# Nanobody substitutions against a bacterial Nif11 domain-containing protein

Target, a bacterial Nif11 domain-containing protein: MRSAEVFVFKSILHLMKEDLKEEMLKKAKDGKLSCAEARQLAESLGLPYKEVGAAADELGIKIKDCQLGCF

Starting nanobody (numbered sequentially, not by an antibody scheme): EVQLVESGGGVVQPGGSLRLSCAASGFTVSGGLMYWYRQAAGIERELIASILFNGITYYADSVKGRFTISRDNSENTMYLQMNSLRAEDTGLYYCVKASFEFFDPDTISEVWGQGTLVTVSS

Computed backbone of the complex, before any changes:
């Protein structure tokens, strides 16, 4: 593991996670975000759906209107 | 299967420009974490540019203001525009795609392209 690269990646990943959280808070209504909205956000940001699900859990945002295979 | 194919390298005079391409398959370049490394003979590789989702970018000081990273979702391709090239920019340029879990740097897994050679000489 290259220490300088680890430091840069740690900073990059932190910025990506904070940006995801901001976008989720902007889109959530009454602490909820639809499954379609969550999927669209993940796709627009190039993130696996599970990452958006984990961020929602951290923020206390409930994912609603899910269908089989959503998250 | 994730695959990356670089192209656009070549020989150019100091002060010249080149545009590198990284054609991707097995994932979309619209987001995620992708970057360019370069390696000159006898020197450790250098992370020179990264592109994040929403277009946020990082550049090493050695290339800042001269190189521009971008992507084109319709072509599923990442680019590196290199301007004002110098002899010290000579090297093998790789595109890289990183996967991670829960934004944890310890989970980073990289897929590398084969590299494309850039030679800056008079």
């Amino acid at each position: 593991m290259r220490s300088a690269e680890v430091f840069v990646f740690k900073s990059i990943l932190h910025l990506m996670k904070e940006d995801l959280k901001e976008e989720m808070l902007k889109k959530a209504k009454d602490g909820k975000l639809s499954c379609a909205e969550a999927r669209q956000l993940a796709e627009s940001l190039g993130l696996p759906y599970k990452e958006v699900g984990a961020a929602a859990d951290e923020l206390g945002i409930k994912i609603k209107d899910c269908q089989l295979g959503c998250f | 299967e994730v695959q990356l194919v670089e192209s656009g390298g070549g020989v150019v005079q100091p002060g010249g420009s080149l545009r590198l391409s990284c054609a991707a398959s097995g994932f979309t370049v619209s987001g995620g974490l992708m970057y360019w490394y370069r390696q000159a003979a006898g020197i450790e590789r250098e992370l020179i540019a990264s592109i994040l989702f929403n277009g946020i970018t990082y550049y090493a000081d050695s290339v800042k203001g001269r190189f521009t990273i971008s992507r084109d979702n319709s072509e599923n391709t990442m680019y590196l525009q290199m301007n004002s090239l110098r002899a010290e920019d000579t090297g093998l340029y790789y595109c890289v795609k990183a996967s991670f879990e829960f934004f944890d740097p310890d989970t980073i897994s990289e897929v590398w392209g084969q590299g494309t050679l850039v030679t800056v000489s008079s």

All structures and binding changes here are computed predictions rather than experimental observations.

## p.Gly32Ala + p.Asn54Leu + p.Tyr58Phe

Together, these substitutions in binder loops CDR1 and CDR2 are expected to reduce affinity. Beforehand, Gly32 has no steady partner, Asn54 hydrogen-bonds to target Asp19, and Tyr58 rests against target Val8. Leucine's side chain cannot form that hydrogen bond, but the mutant has no reliable bound structure and no single substitution can be blamed. The starting nanobody remains the working design.

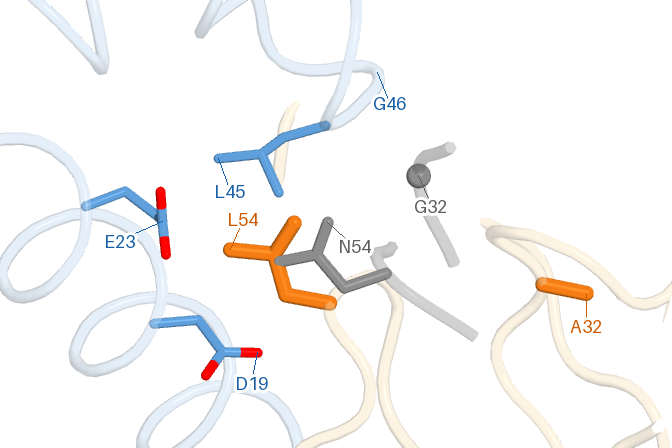
p.Asn54Leu and p.Gly32Ala with target Asp19, Glu23, Leu45 and Gly46; old side chains are gray, new ones orange and target residues blue. These views use one predicted model apiece and draw its polar contacts as dashes; the discussion ignores those that don't recur across predictions.

## p.Phe100Trp

Tryptophan at CDR3 position 100 is expected to reduce affinity. Phe100 lies against Leu13 and Met16 on a target helix. The larger indole ring may fit poorly there, although the mutant's placement is too uncertain to tell. Phe100 stays.

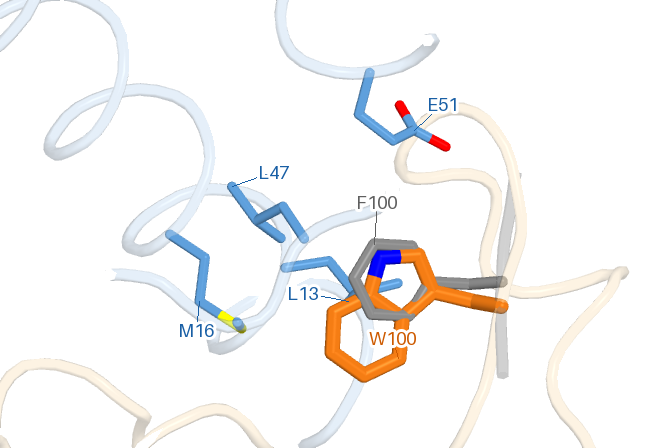
p.Phe100Trp with target Leu13, Met16, Leu47 and Glu51.

## p.Ile56Arg

Arginine at CDR2 position 56 is expected to enhance affinity greatly. Isoleucine makes no steady contact, whereas arginine lies along target Leu15 and forms a salt bridge with target Asp19. Its long aliphatic stem and positive tip suit this pairing of hydrophobic and acidic residues, apparently outweighing the loss of binder Asn54's hydrogen bond to Asp19. Binder Phe100 also gains contact with target Leu47. This mutant becomes the working design.

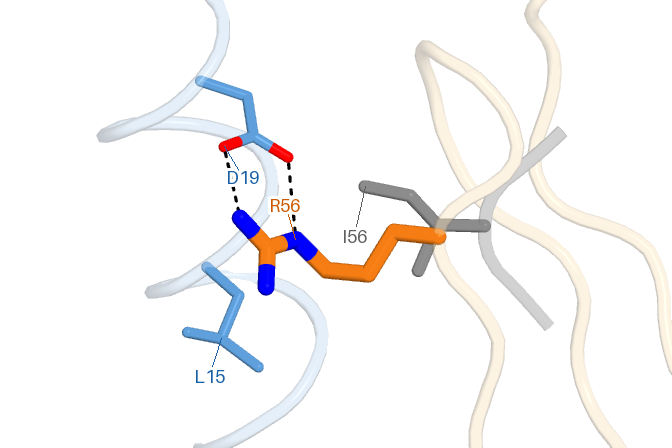
p.Ile56Arg with target Leu15 and Asp19.

## p.Leu33Tyr

Replacing Leu33 of CDR1 with tyrosine is expected to reduce affinity sharply. Leucine nestles against target Ile12 and Met16, where a rigid ring with a polar tip may lack room. No dependable complex is available to check this, and leucine is retained.

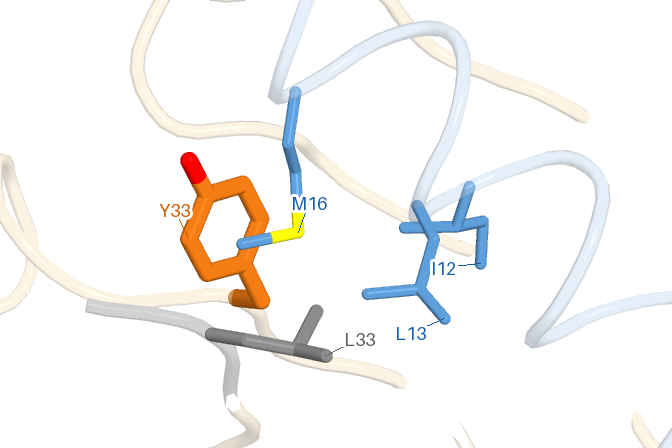
p.Leu33Tyr with target Ile12, Leu13 and Met16.

## p.Leu52Ile

Affinity is expected to stay about the same with isoleucine at CDR2 position 52. The side chain keeps contact with target Met16 but leaves target Ile12. Gains elsewhere may compensate: binder Gly32 forms a backbone hydrogen bond with target Leu45, while binder Phe53 and Asn54 engage target Asp19. The working design keeps Leu52.

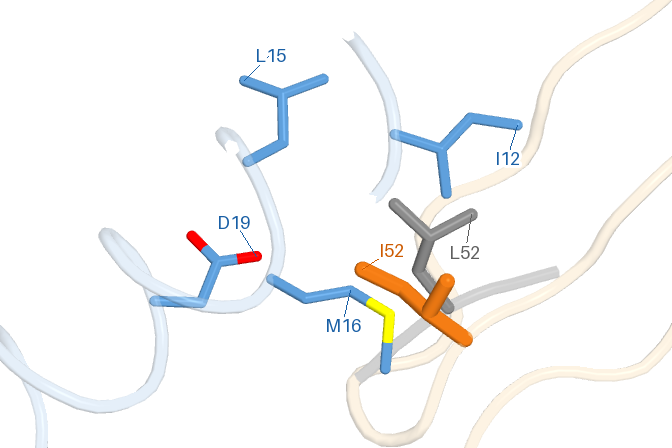
p.Leu52Ile with target Ile12, Leu15, Met16 and Asp19.

## p.Phe53Tyr

Adding a hydroxyl to Phe53 of CDR2 is expected to reduce affinity. Tyrosine preserves contact with target Met16, Leu45 and Leu47 and adds hydrogen bonds to the target backbone at Met16 and Leu20. However, binder Phe100 loses target Leu47, and binder Phe102 no longer rests against target Lys50 and Glu51. The local gain seems to come at CDR3's expense, and the mutant is set aside.

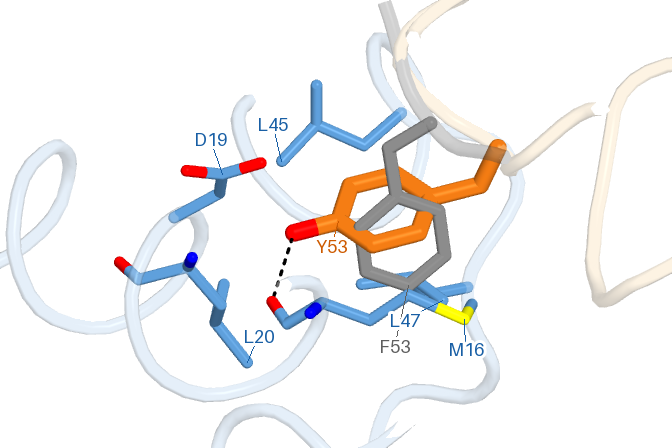
p.Phe53Tyr with target Met16, Leu20, Leu45 and Leu47, the old binder overlaid on the new pose.

## p.Leu33Val + p.Phe100Ile + p.Phe103Ala

This combination across CDR1 and CDR3 is expected to reduce affinity greatly. The original residues all meet target Met16, and Phe103 also reaches target Leu13, Lys17, Leu20 and Leu47. Shrinking them together probably hollows out the hydrophobic core of the interface, though the mutant cannot be placed reliably and the individual effects are unresolved. None is kept.

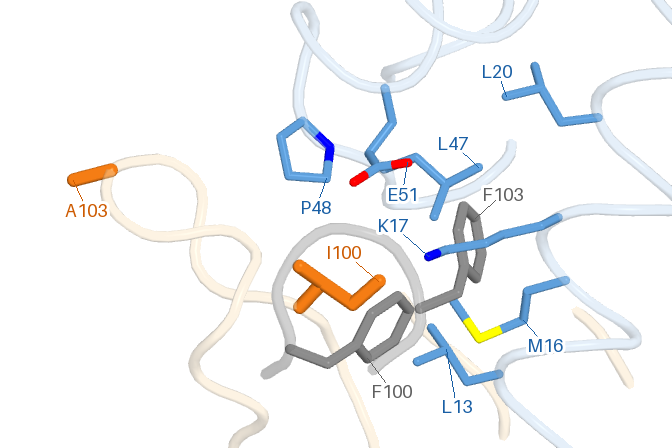
p.Phe100Ile and p.Phe103Ala with target Leu13, Met16, Lys17, Leu20 and Leu47.

## p.Phe102Thr

Threonine at CDR3 position 102 is expected to enhance affinity. It stays against target Lys50 and Glu51, giving up Phe102's contact with target Ala54 and its backbone hydrogen bond to Glu51. A small polar side chain may suit these charged neighbours better. Elsewhere, binder Gly32 gains a backbone hydrogen bond with target Leu45, while target Asp19 gains contact with binder Phe53 and a hydrogen bond from binder Asn54. Thr102 joins Arg56 in the working design.

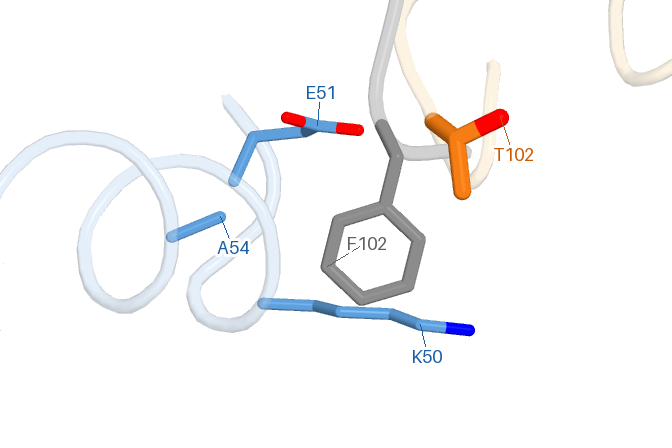
p.Phe102Thr with target Lys50, Glu51 and Ala54.

## p.Phe53Tyr + p.Phe100Trp + p.Thr102Asp

A large reduction in affinity is expected from this CDR2 and CDR3 mutant. Both phenylalanines touch target Met16 and Leu47, and each ring substitution is unfavorable alone in an earlier design. Aspartate might also repel target Glu51, which Thr102 contacts. The bound arrangement is uncertain, so these explanations are tentative. The working design is unchanged.

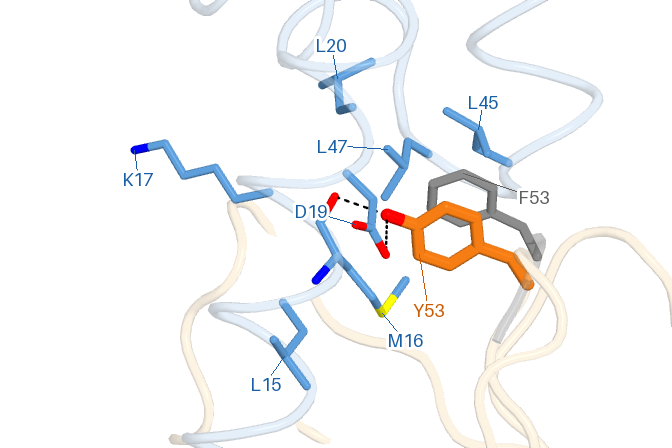
p.Phe53Tyr with target Met16, Asp19, Leu45 and Leu47.

## p.Phe100Tyr

Tyrosine at CDR3 position 100 is expected to reduce affinity strongly. It keeps target Met16 and Leu47 and hydrogen-bonds to the backbone of target Leu45, but loses target Leu13 and Pro48. Binder Phe53 also leaves target Leu47, and binder Phe103 loses its backbone hydrogen bond to target Glu51. The new bond apparently cannot repay the disturbed packing, so Phe100 remains.

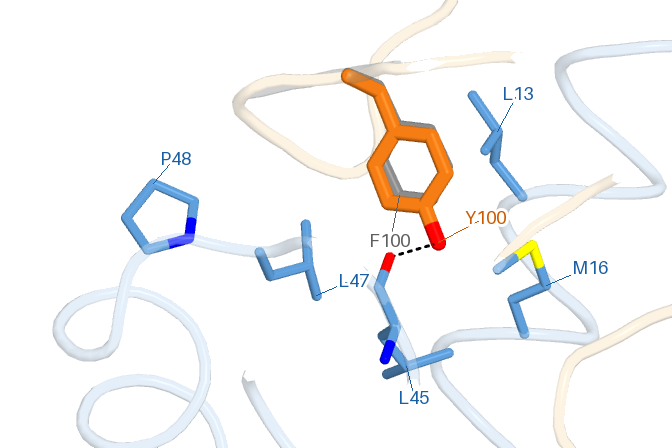
p.Phe100Tyr with target Leu13, Met16, Leu45, Leu47 and Pro48.

## p.Leu52Arg + p.Phe53Gln + p.Ile108Leu

These CDR2 and CDR3 substitutions are expected to reduce affinity greatly. Arg52 retains leucine's contacts and adds target Leu15 and a salt bridge to target Asp19. Yet Gln53 loses target Met16, Asp19 and Leu47, while Leu108 loses target Met1 and Leu13. Lost hydrophobic coverage plausibly outweighs the added charge pair, and the combination is dropped.

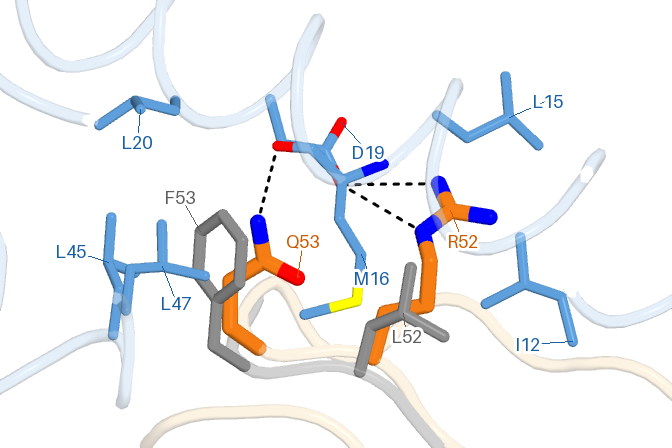
p.Phe53Gln and p.Leu52Arg with target Ile12, Leu15, Met16, Asp19 and Leu45.

## p.Leu33Tyr with Thr102 present

In this background, tyrosine at position 33 is again expected to reduce affinity sharply. It replaces the leucine lying against target Ile12 and Met16, and no trustworthy bound structure results. The repetition suggests a problem local to this CDR1 site. Leu33 stays.

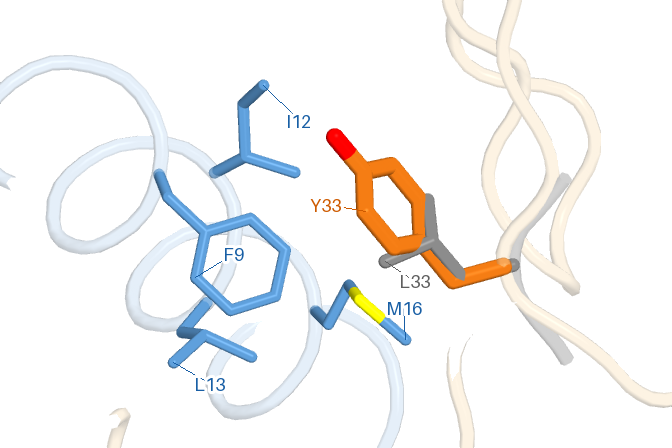
p.Leu33Tyr with target Phe9, Ile12, Leu13 and Met16.

## p.Asp104Val

Exchanging Asp104 of CDR3 for valine is expected to reduce affinity greatly. Aspartate only grazes target Leu13 and the mutant's position is uncertain, so contacts do not explain the result. Asp104, which is retained, may support the loop's shape between binder Phe103 and Pro105.

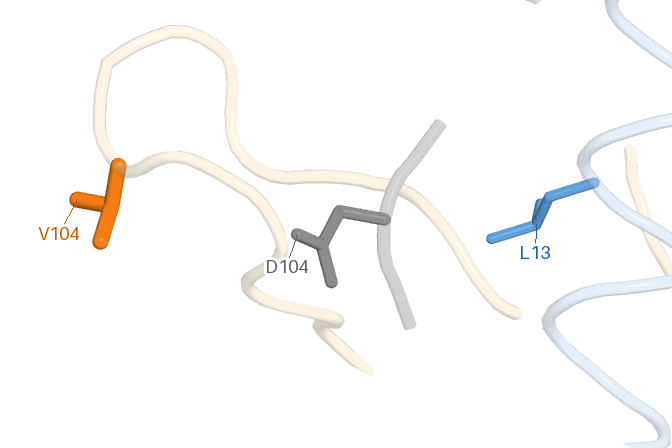
p.Asp104Val with target Leu13, the mutant overlaid on the earlier design's pose.

## p.Gly31Thr + p.Tyr35Leu + p.Leu52Ile

This CDR1 and CDR2 mutant is expected to enhance affinity. Gly31 only brushes target Leu45 and Gly46, where a helix gives way to a loop, whereas threonine settles against both. Leu35 preserves tyrosine's contact with target Phe9, and Ile52 keeps target Met16 while losing Ile12. Thr31's added packing is a plausible contributor, but the gain belongs to the combination. All three substitutions enter the working design.

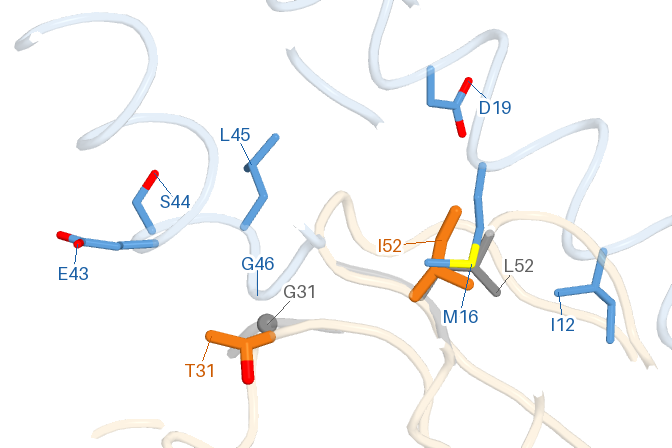
p.Leu52Ile and p.Gly31Thr with target Ile12, Met16, Leu45 and Gly46.

## p.Thr31Leu

Reduced affinity is expected with leucine at CDR1 position 31. Both side chains touch target Leu45 and Gly46, so the contacts offer no explanation. The smaller, more polar threonine may suit this helix end better, and it is kept.

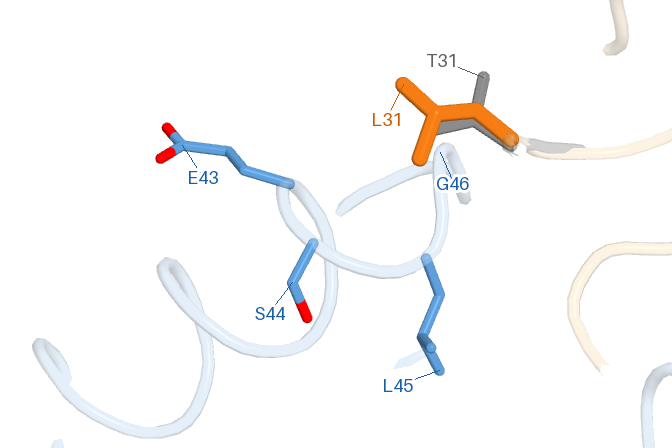
p.Thr31Leu with target Glu43, Ser44, Leu45 and Gly46.

## p.Leu35Tyr + p.Phe53Leu + p.Ile108Leu

With a substitution in each CDR, this mutant is expected to reduce affinity strongly. Positions 35 and 53 keep their partners, but Leu108 loses target Leu13. Binder Thr31 also leaves target Leu45, and binder Asn54 shifts its hydrogen bond from target Asp19 to Glu23. Looser packing may be responsible, though no substitution is isolated. The working design stands.

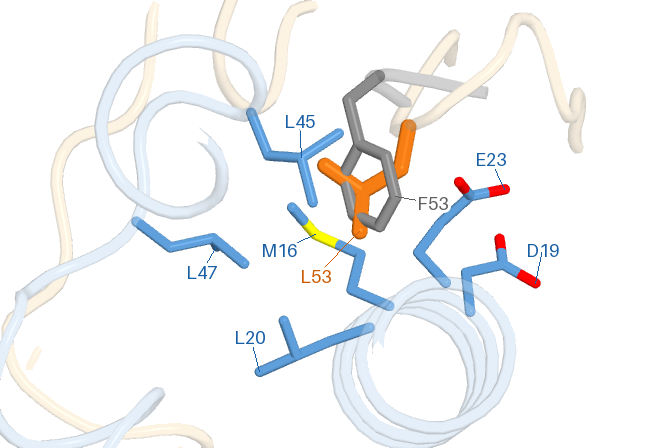
p.Phe53Leu with target Met16, Asp19, Glu23, Leu45 and Leu47.

## p.Gly32Pro

Proline at CDR1 position 32 is expected to reduce affinity greatly. It touches target Met16, Gly46 and Leu47, but glycine's backbone hydrogen bond with target Leu45 disappears, and binder Thr31, Phe53 and Phe100 each lose some packing nearby. Proline lacks an amide hydrogen and restricts the backbone, either of which could spoil this close approach. Gly32 is retained.

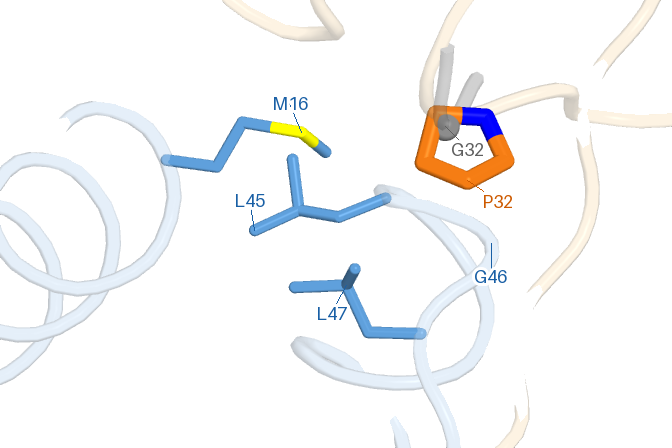
p.Gly32Pro with target Met16, Leu45, Gly46 and Leu47.

## p.Gly31Thr + p.Tyr35Leu + p.Leu52Ile + p.Ile56Arg + p.Phe102Thr

The best design of the series carries these five substitutions. Together they are expected to enhance affinity greatly over the starting nanobody, and the interface is modelled with confidence.

Final sequence: EVQLVESGGGVVQPGGSLRLSCAASGFTVSTGLMLWYRQAAGIERELIASIIFNGRTYYADSVKGRFTISRDNSENTMYLQMNSLRAEDTGLYYCVKASFETFDPDTISEVWGQGTLVTVSS

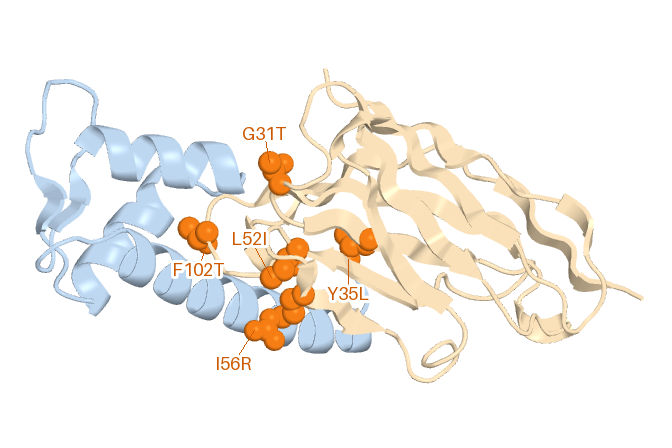
The whole final complex, with the target pale blue, the binder pale orange and side chains that differ from the start as orange spheres.

## What this target wants from a binder

The predictions favor close hydrophobic coverage of target Phe9, Ile12, Leu13 and Met16, extending to target Leu45 and Leu47. Binder Leu33, Phe53, Phe100 and Phe103 form the centre of this patch, supported by Leu35, Pro105, Ile108 and either leucine or isoleucine at 52.

Around that centre, they favor polar side chains on the binder: Arg56 and Asn54 facing target Asp19, Thr102 beside target Lys50, and Thr31 against target Leu45 and Gly46. Binder Gly32 and Asp104 are best left in place, possibly for the loop shapes they permit.

The predictions argue against tyrosine at binder positions 33, 53 or 100, tryptophan at 100, proline at 32, valine at 104, and shrinking several core side chains together. On this surface, a new hydrogen bond or salt bridge appears to be a poor trade when it costs hydrophobic packing.